# A minibinder against a Nudix hydrolase domain-containing protein

The target is a Nudix hydrolase domain-containing protein from the Terrabacteria group.

Target sequence: MSDEVEAVEATPSEEPFLESSGGVVYREKNGVMQVAVVQTQRGAWVLPKGAVEREEDPEAAAIREILEETGIEGEVEEDLGKIRYEVRPDLWTGFVPKVVHQYLLRTTGGNIRPDPSEHVEARWIPVADAVRLLHHANERTVMLRAEEILNRKGPEDSGE

Starting binder sequence: SPRERLREAKRMLENGEAKNVYVRIYDEDGEDVEIVFVLDPASGDDLSREYADEAIDILDDFLR

All structures and outcomes here are computed, not measured, with each effect resting on how a predicted interface scores.

## The second helix and the paired strand

The first mutant, p.Phe62Ala, comes out ahead of the starting design in the prediction and becomes the baseline. Phe62, at the end of the binder's second helix, lies against target Leu18, Tyr85, Glu86, Val87, Val96 and Lys98. Alanine keeps only the packing with Tyr85, but the backbone hydrogen bonds to target Tyr85 and Lys98 survive. Lost packing does not explain a gain, though a small side chain may let the helix end settle more comfortably.

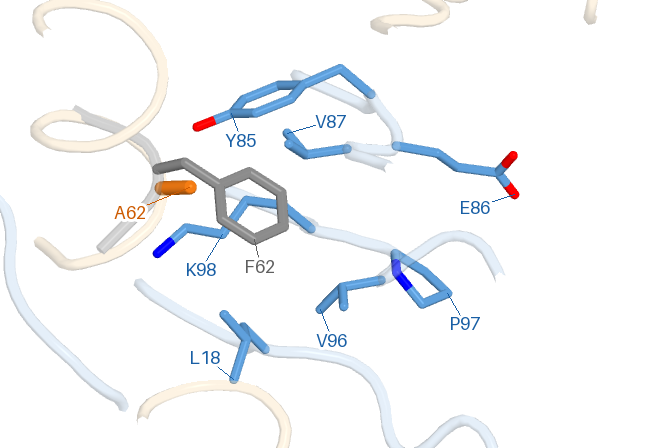
The p.Phe62Ala replacement beside target Tyr85, Val87 and Lys98, with the old side chain in gray, the new one in orange and target residues in blue. Throughout, dashed lines are the polar contacts of just the one model drawn; only those that persist from model to model count as bonds in the text.

Predicted binding is weaker with p.Leu6Met/p.Asn20Asp/p.Val21Met/p.Arg24Phe. Binder Met6 keeps the leucine's contacts and adds target Leu18, while binder positions 20 and 21 give up only glancing contacts. The likeliest cost is at Arg24, in the binder's first strand, which holds target Glu86 through both backbone pairing and a salt bridge and also rests on target Phe95. Phenylalanine loses all of this, although its share of the outcome is not isolated.

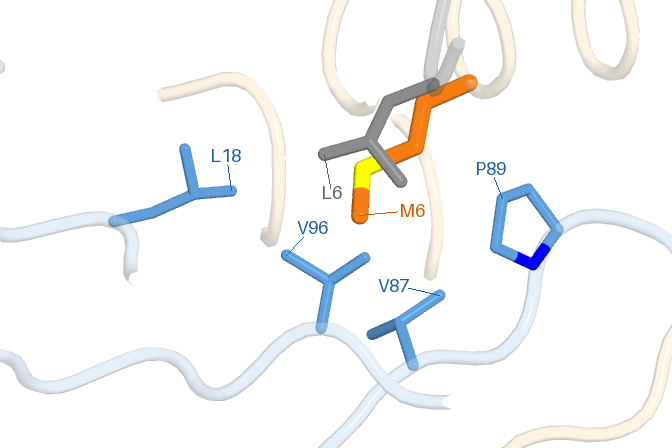
The p.Leu6Met replacement with target Leu18, Val87, Pro89 and Val96.

The mutant p.Val21Glu/p.Arg24Lys/p.Tyr26Thr/p.Asp61Gln falls far behind in the prediction. The binder cannot be placed reliably, so we can only ask what the old residues do. Binder Tyr26 lies over target Arg84 and Glu86, and binder Asp61 makes a salt bridge to target Lys49 and a hydrogen bond to target Tyr85. Removing both the ring and the charge plausibly weakens the strand and the helix attachments at once.

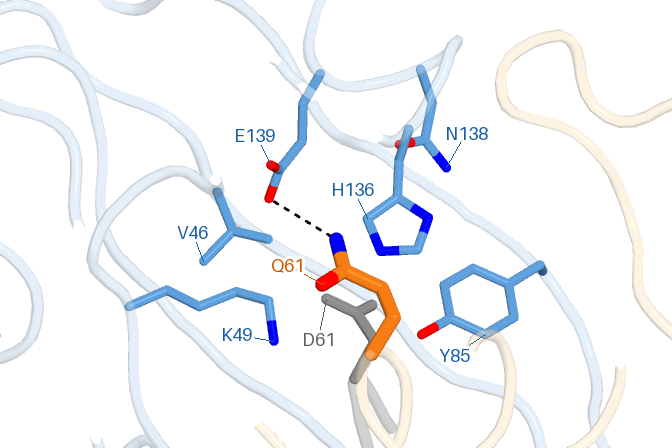
The p.Asp61Gln replacement with target Lys49, Tyr85, His136 and Glu139.

## The loop leading into the strand

With p.Ala18Leu, predicted affinity is essentially unchanged, and the replacement is not kept. Alanine in this binder loop has no lasting contact with the target, whereas leucine reaches target Pro89. Elsewhere, binder Arg5 loses hydrogen bonds to target Thr93 and Gly94, which may offset the added hydrophobic contact.

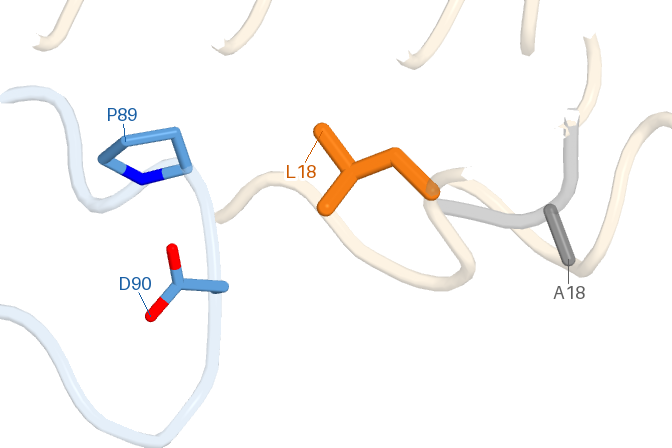
The p.Ala18Leu replacement near target Pro89 and Asp90.

Predicted affinity increases with p.Ala18Leu/p.Val21Phe/p.Asp27Asn, and all three replacements enter the baseline. Binder Leu18 again meets target Pro89. Binder Phe21 settles against target Val87, which the valine only brushes, and Asn27 has no stable target partner. A larger hydrophobic side chain reaching a nonpolar patch is an attractive explanation. Still, only the leucine has been tested alone, so the gain could come from either of the others or from the combination.

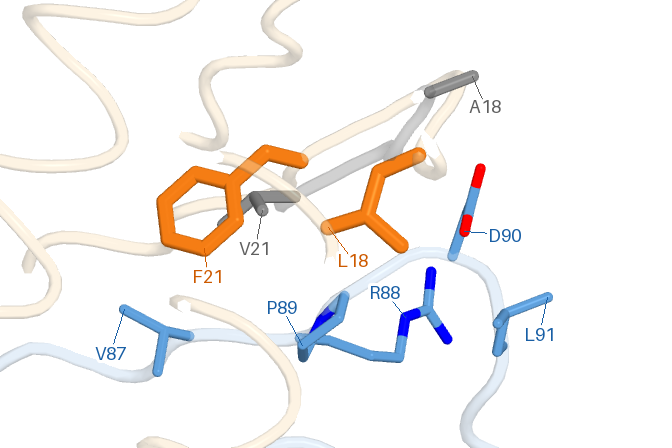
The p.Val21Phe and p.Ala18Leu replacements along target Val87 to Leu91.

By the score, p.Leu18Pro/p.Phe21Glu/p.Glu34Leu is far inferior. Binder Pro18 lets go of target Pro89, and binder Glu21 lies against target Leu91 instead of Val87, while Leu34 only grazes the target. The binder shifts, and its Tyr22 loses backbone pairing with target Arg88. This suggests that the hydrophobic side chains at 18 and 21 help seat the strand, though proline could also distort the loop.

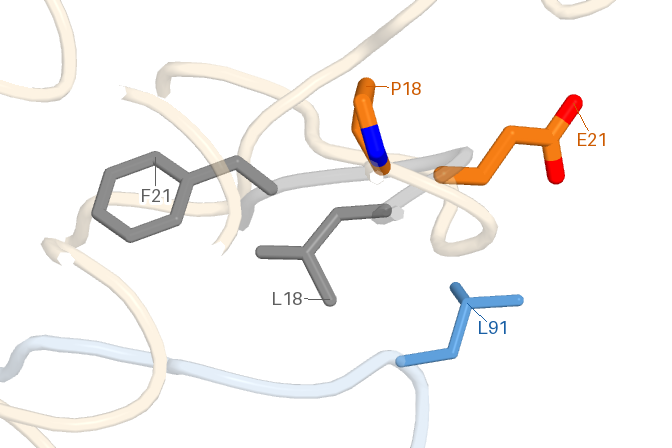
The p.Phe21Glu and p.Leu18Pro replacements with target Leu91, the old binder superimposed on the new pose.

## Polar contacts of the strand and second helix

The single replacement p.Arg24Asp weakens predicted binding. Backbone pairing with target Glu86 persists, but the salt bridge gives way to two neighboring negative charges, and the short aspartate does not reach target Phe95. Since the pairing is intact, the arginine side chain itself appears to matter.

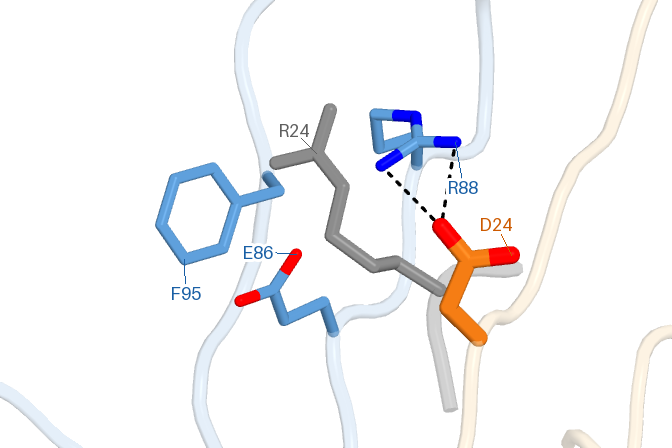
The p.Arg24Asp replacement with target Glu86, Arg88 and Phe95.

In the second helix, p.Glu54Pro comes out behind in the prediction. Binder Glu54 forms a hydrogen bond with target His135, and proline makes no persistent contact in its place. Proline also lacks the amide hydrogen that a helix uses, so the cost may reflect local strain as well as the lost bond.

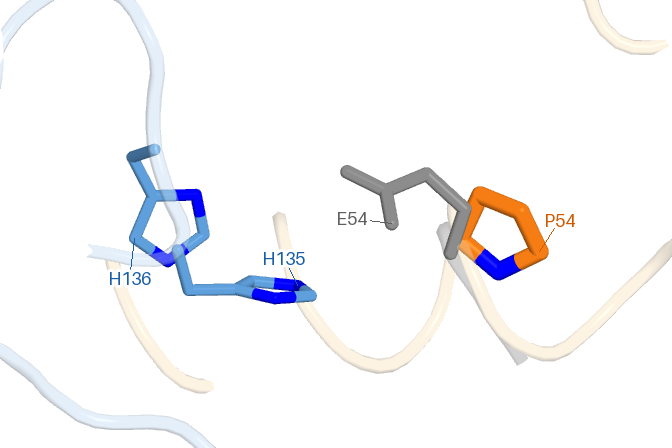
The p.Glu54Pro replacement near target His135 and His136.

Predicted affinity decreases sharply with p.Ser1Tyr/p.Tyr26Leu/p.Asp61Thr, and no trustworthy arrangement of the complex emerges. Binder Ser1 has no regular contact to lose. Leucine, however, cannot make the side-chain hydrogen bond from binder Tyr26 to target Glu86, and threonine cannot reproduce the salt bridge from binder Asp61 to target Lys49. Positions 26 and 61 again change together, so this mutant cannot tell them apart.

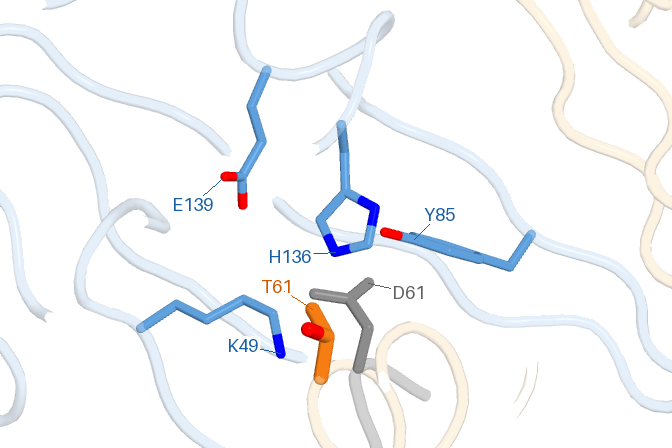
The p.Asp61Thr replacement among target Lys49, Tyr85, His136 and Glu139.

For p.Asp57Ser/p.Ile58Phe/p.Ala62Glu, predicted binding is much weaker, and the binder's placement is again uncertain. In the baseline, binder Asp57 forms a salt bridge with target Arg42 and a hydrogen bond with target His135. Binder Ile58 skims the surface, and Ala62 sits against target Tyr85. Serine removes the charge that complements Arg42, and the other two replacements add bulk where there may be little room. Any of these could contribute.

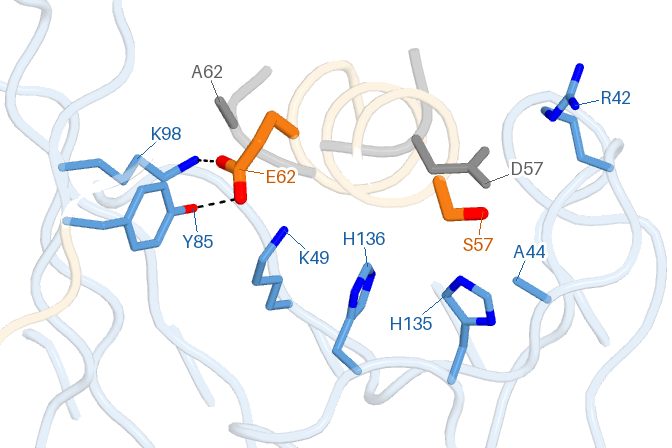
The p.Ala62Glu and p.Asp57Ser replacements with target Arg42, Tyr85, Lys98 and His135.

## The paired strand and the contacts flanking it

The mutant p.Pro2Gly/p.Met12Glu/p.Leu18Phe/p.Glu28Lys is inferior to the baseline by the score. Glycine gives up the contact between binder Pro2 and target Leu18, and lysine removes the salt bridge between binder Glu28 and target Arg145. Binder Phe18 still touches target Pro89, and position 12 stays clear of the target. The losses at 2 and 28 are the likelier causes, and new contacts elsewhere, including a salt bridge from binder Asp60 to target Arg42, do not make up the difference.

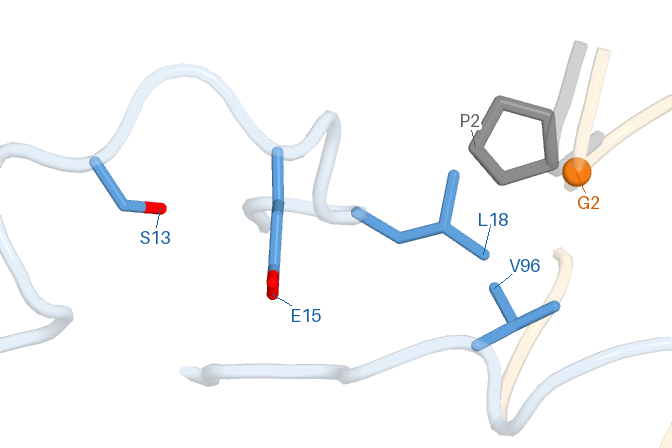
The p.Pro2Gly replacement with target Glu15, Leu18 and Val96.

With p.Asn20Asp/p.Tyr22Arg/p.Arg24Tyr, the design comes out far behind in the prediction. Binder Asp20 gains a salt bridge to target Arg88 but loses backbone pairing with target Asp90. Binder Arg22 puts a positive charge beside that same Arg88, and Tyr24 keeps the contact with target Phe95 but has no charge for target Glu86. Positions 22 and 24 remain paired through the backbone, so poorer charge matching and a loosened strand end are plausible causes.

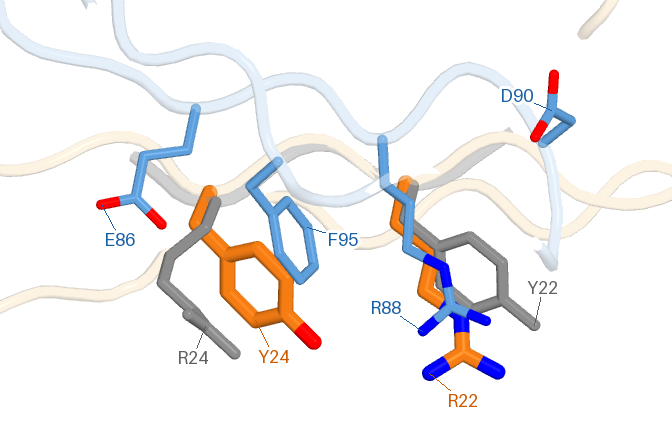
The p.Tyr22Arg and p.Arg24Tyr replacements opposite target Glu86, Arg88, Asp90 and Phe95.

A large decrease in predicted affinity follows p.Arg3His/p.Arg24Phe/p.Glu28Arg/p.Ala62Leu. Here the binder strand slips by two residues: position 24 now pairs with target Arg88, 26 with Glu86, and 28 with Arg84. Binder Arg28 finds a salt bridge to Glu86, but binder Leu6, Ala9 and Phe21 lose their hydrophobic contacts with target Val96, Pro89 and Val87, respectively. Binder Leu62 also loses target Tyr85, while His3 stays against target Leu18. The new register seems to cost more than it returns, though no single replacement can be blamed.

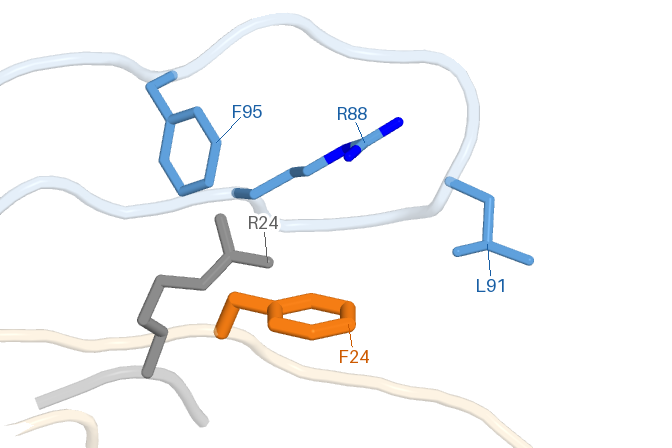
The p.Arg24Phe replacement with target Arg88, Leu91 and Phe95, the old binder overlaid on the new pose.

On its own, p.Arg24Glu gives weaker predicted binding. Like aspartate, glutamate preserves the backbone pairing with target Glu86, brings a like charge close to it and loses target Phe95. Binder Glu54 also drops its hydrogen bond to target His135. The longer acid does not rescue the position, which points to charge as an important part of arginine's advantage.

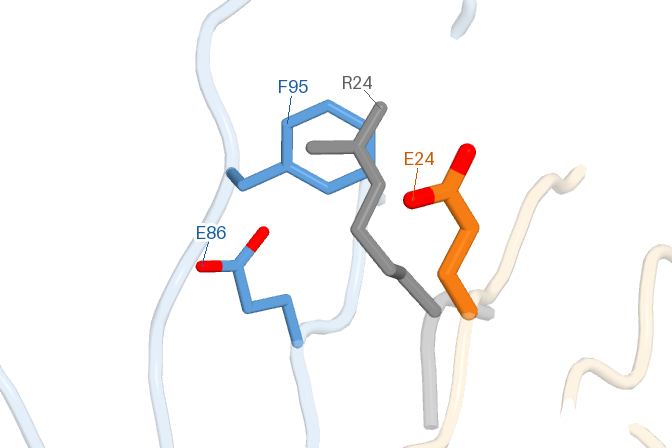
The p.Arg24Glu replacement beside target Glu86 and Phe95.

## The two ends of the binder

The score puts p.Ser1Tyr/p.Glu28Gly/p.Ala62Val far below the baseline. Binder Tyr1 finds no lasting partner, and Gly28 gives up the salt bridge to target Arg145. Binder Val62 adds packing against target Val87 and Lys98 but loses the backbone hydrogen bond to target Tyr85, and nearby binder Arg64 trades a salt bridge with target Glu69 for one with Glu139. Extra bulk at 62 may displace the helix end, although that effect cannot be separated from the loss at 28.

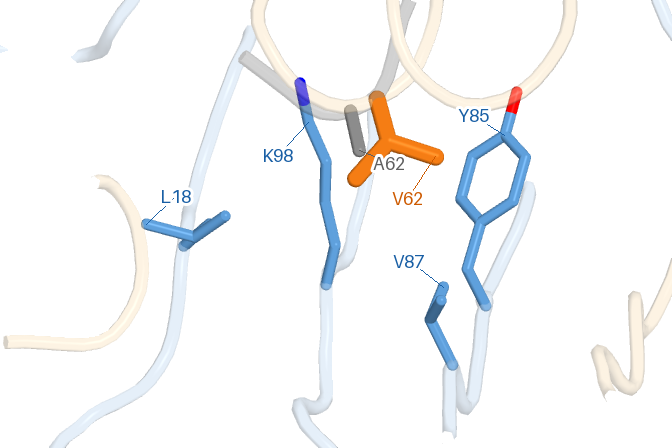
The p.Ala62Val replacement with target Leu18, Tyr85, Val87 and Lys98.

Predicted binding is far weaker with p.Asp61Pro, which by itself leaves the binder without a dependable pose. Binder Asp61 holds target Lys49 by a backbone hydrogen bond and a salt bridge, bonds to target Tyr85 and rests against target His136. Proline removes the carboxylate and probably disturbs the helix. The mutants carrying glutamine or threonine here fare similarly, which is consistent with a need for the acid, though both contain other replacements.

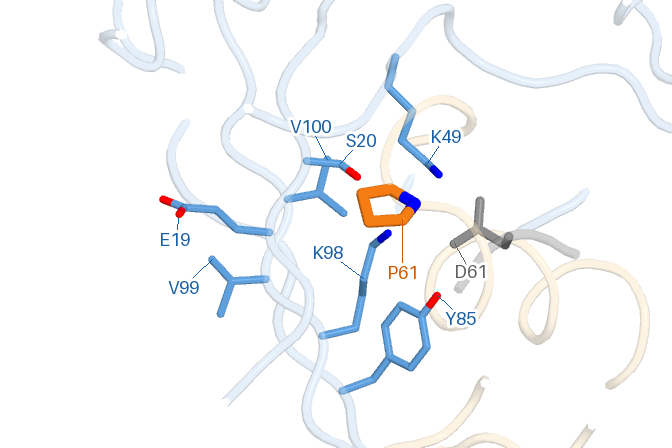
The p.Asp61Pro replacement with target Lys49, Tyr85 and Lys98, the mutant superimposed on the earlier design's pose.

The mutant p.Pro2Phe/p.Arg5Ile/p.Asn20Ser/p.Tyr22Thr is superior by the score and becomes the baseline. Where binder Pro2 touches only target Leu18, phenylalanine spreads across target Glu15, Phe17, Leu18, Val96 and Pro97. Binder Ile5 keeps the contact with target Trp92 and adds Val96. On the strand, binder Ser20 and Thr22 preserve backbone pairing with target Asp90 and Arg88, and serine gains further hydrogen bonding to Asp90. Better coverage of a largely hydrophobic patch by the first helix is a reasonable reading, but the four replacements are only tested together.

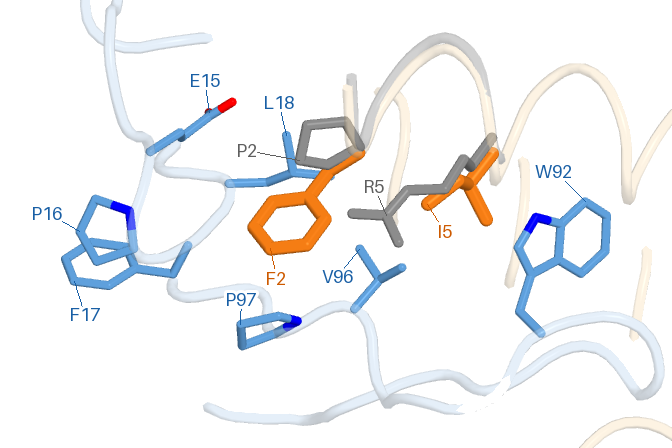
The p.Pro2Phe and p.Arg5Ile replacements with target Phe17, Leu18, Trp92, Val96 and Pro97.

## The interface as a whole

This last baseline is the best design of the run, carrying p.Pro2Phe/p.Arg5Ile/p.Ala18Leu/p.Asn20Ser/p.Val21Phe/p.Tyr22Thr/p.Asp27Asn/p.Phe62Ala. It comes out far ahead of the starting design in the prediction, and its interface is modelled with confidence.

Final binder sequence: SFREILREAKRMLENGELKSFTVRIYNEDGEDVEIVFVLDPASGDDLSREYADEAIDILDDALR

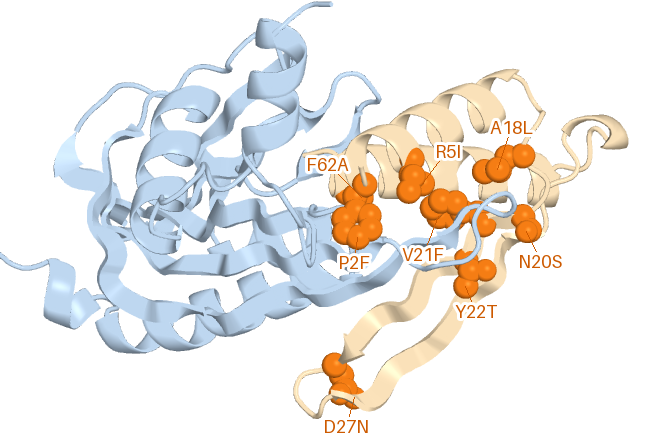
The whole final complex, with the target in pale blue, the binder in pale orange and side chains that differ from the start as orange spheres.

The predictions favor a binder strand whose positions 20, 22, 24 and 26 pair with the backbone of target Asp90, Arg88, Glu86 and Arg84. Small polar residues are accepted at 20 and 22. Arginine at 24, facing Glu86, has direct support from single replacements, while the case for tyrosine at 26 and for an acid at 28, facing target Arg145, rests on combined mutants.

Beside the strand, they favor hydrophobic side chains, again judged in combination: an aromatic ring at binder position 2 and aliphatic residues at 5 and 6 around target Val96, with leucine at 18 and phenylalanine at 21 over target Pro89 and Val87. The second helix does best with acids, binder Asp53 and Asp57 meeting target Arg42, Glu54 meeting target His135, and above all Asp61 meeting target Lys49, followed by a small alanine at 62.

What the predictions disfavor is an acid at binder position 24, proline at 54 or 61, and a bulky residue at 62. Less certainly, they also argue against a charge at 21, a positive side chain at 22, and giving up the acids at 28 and 57.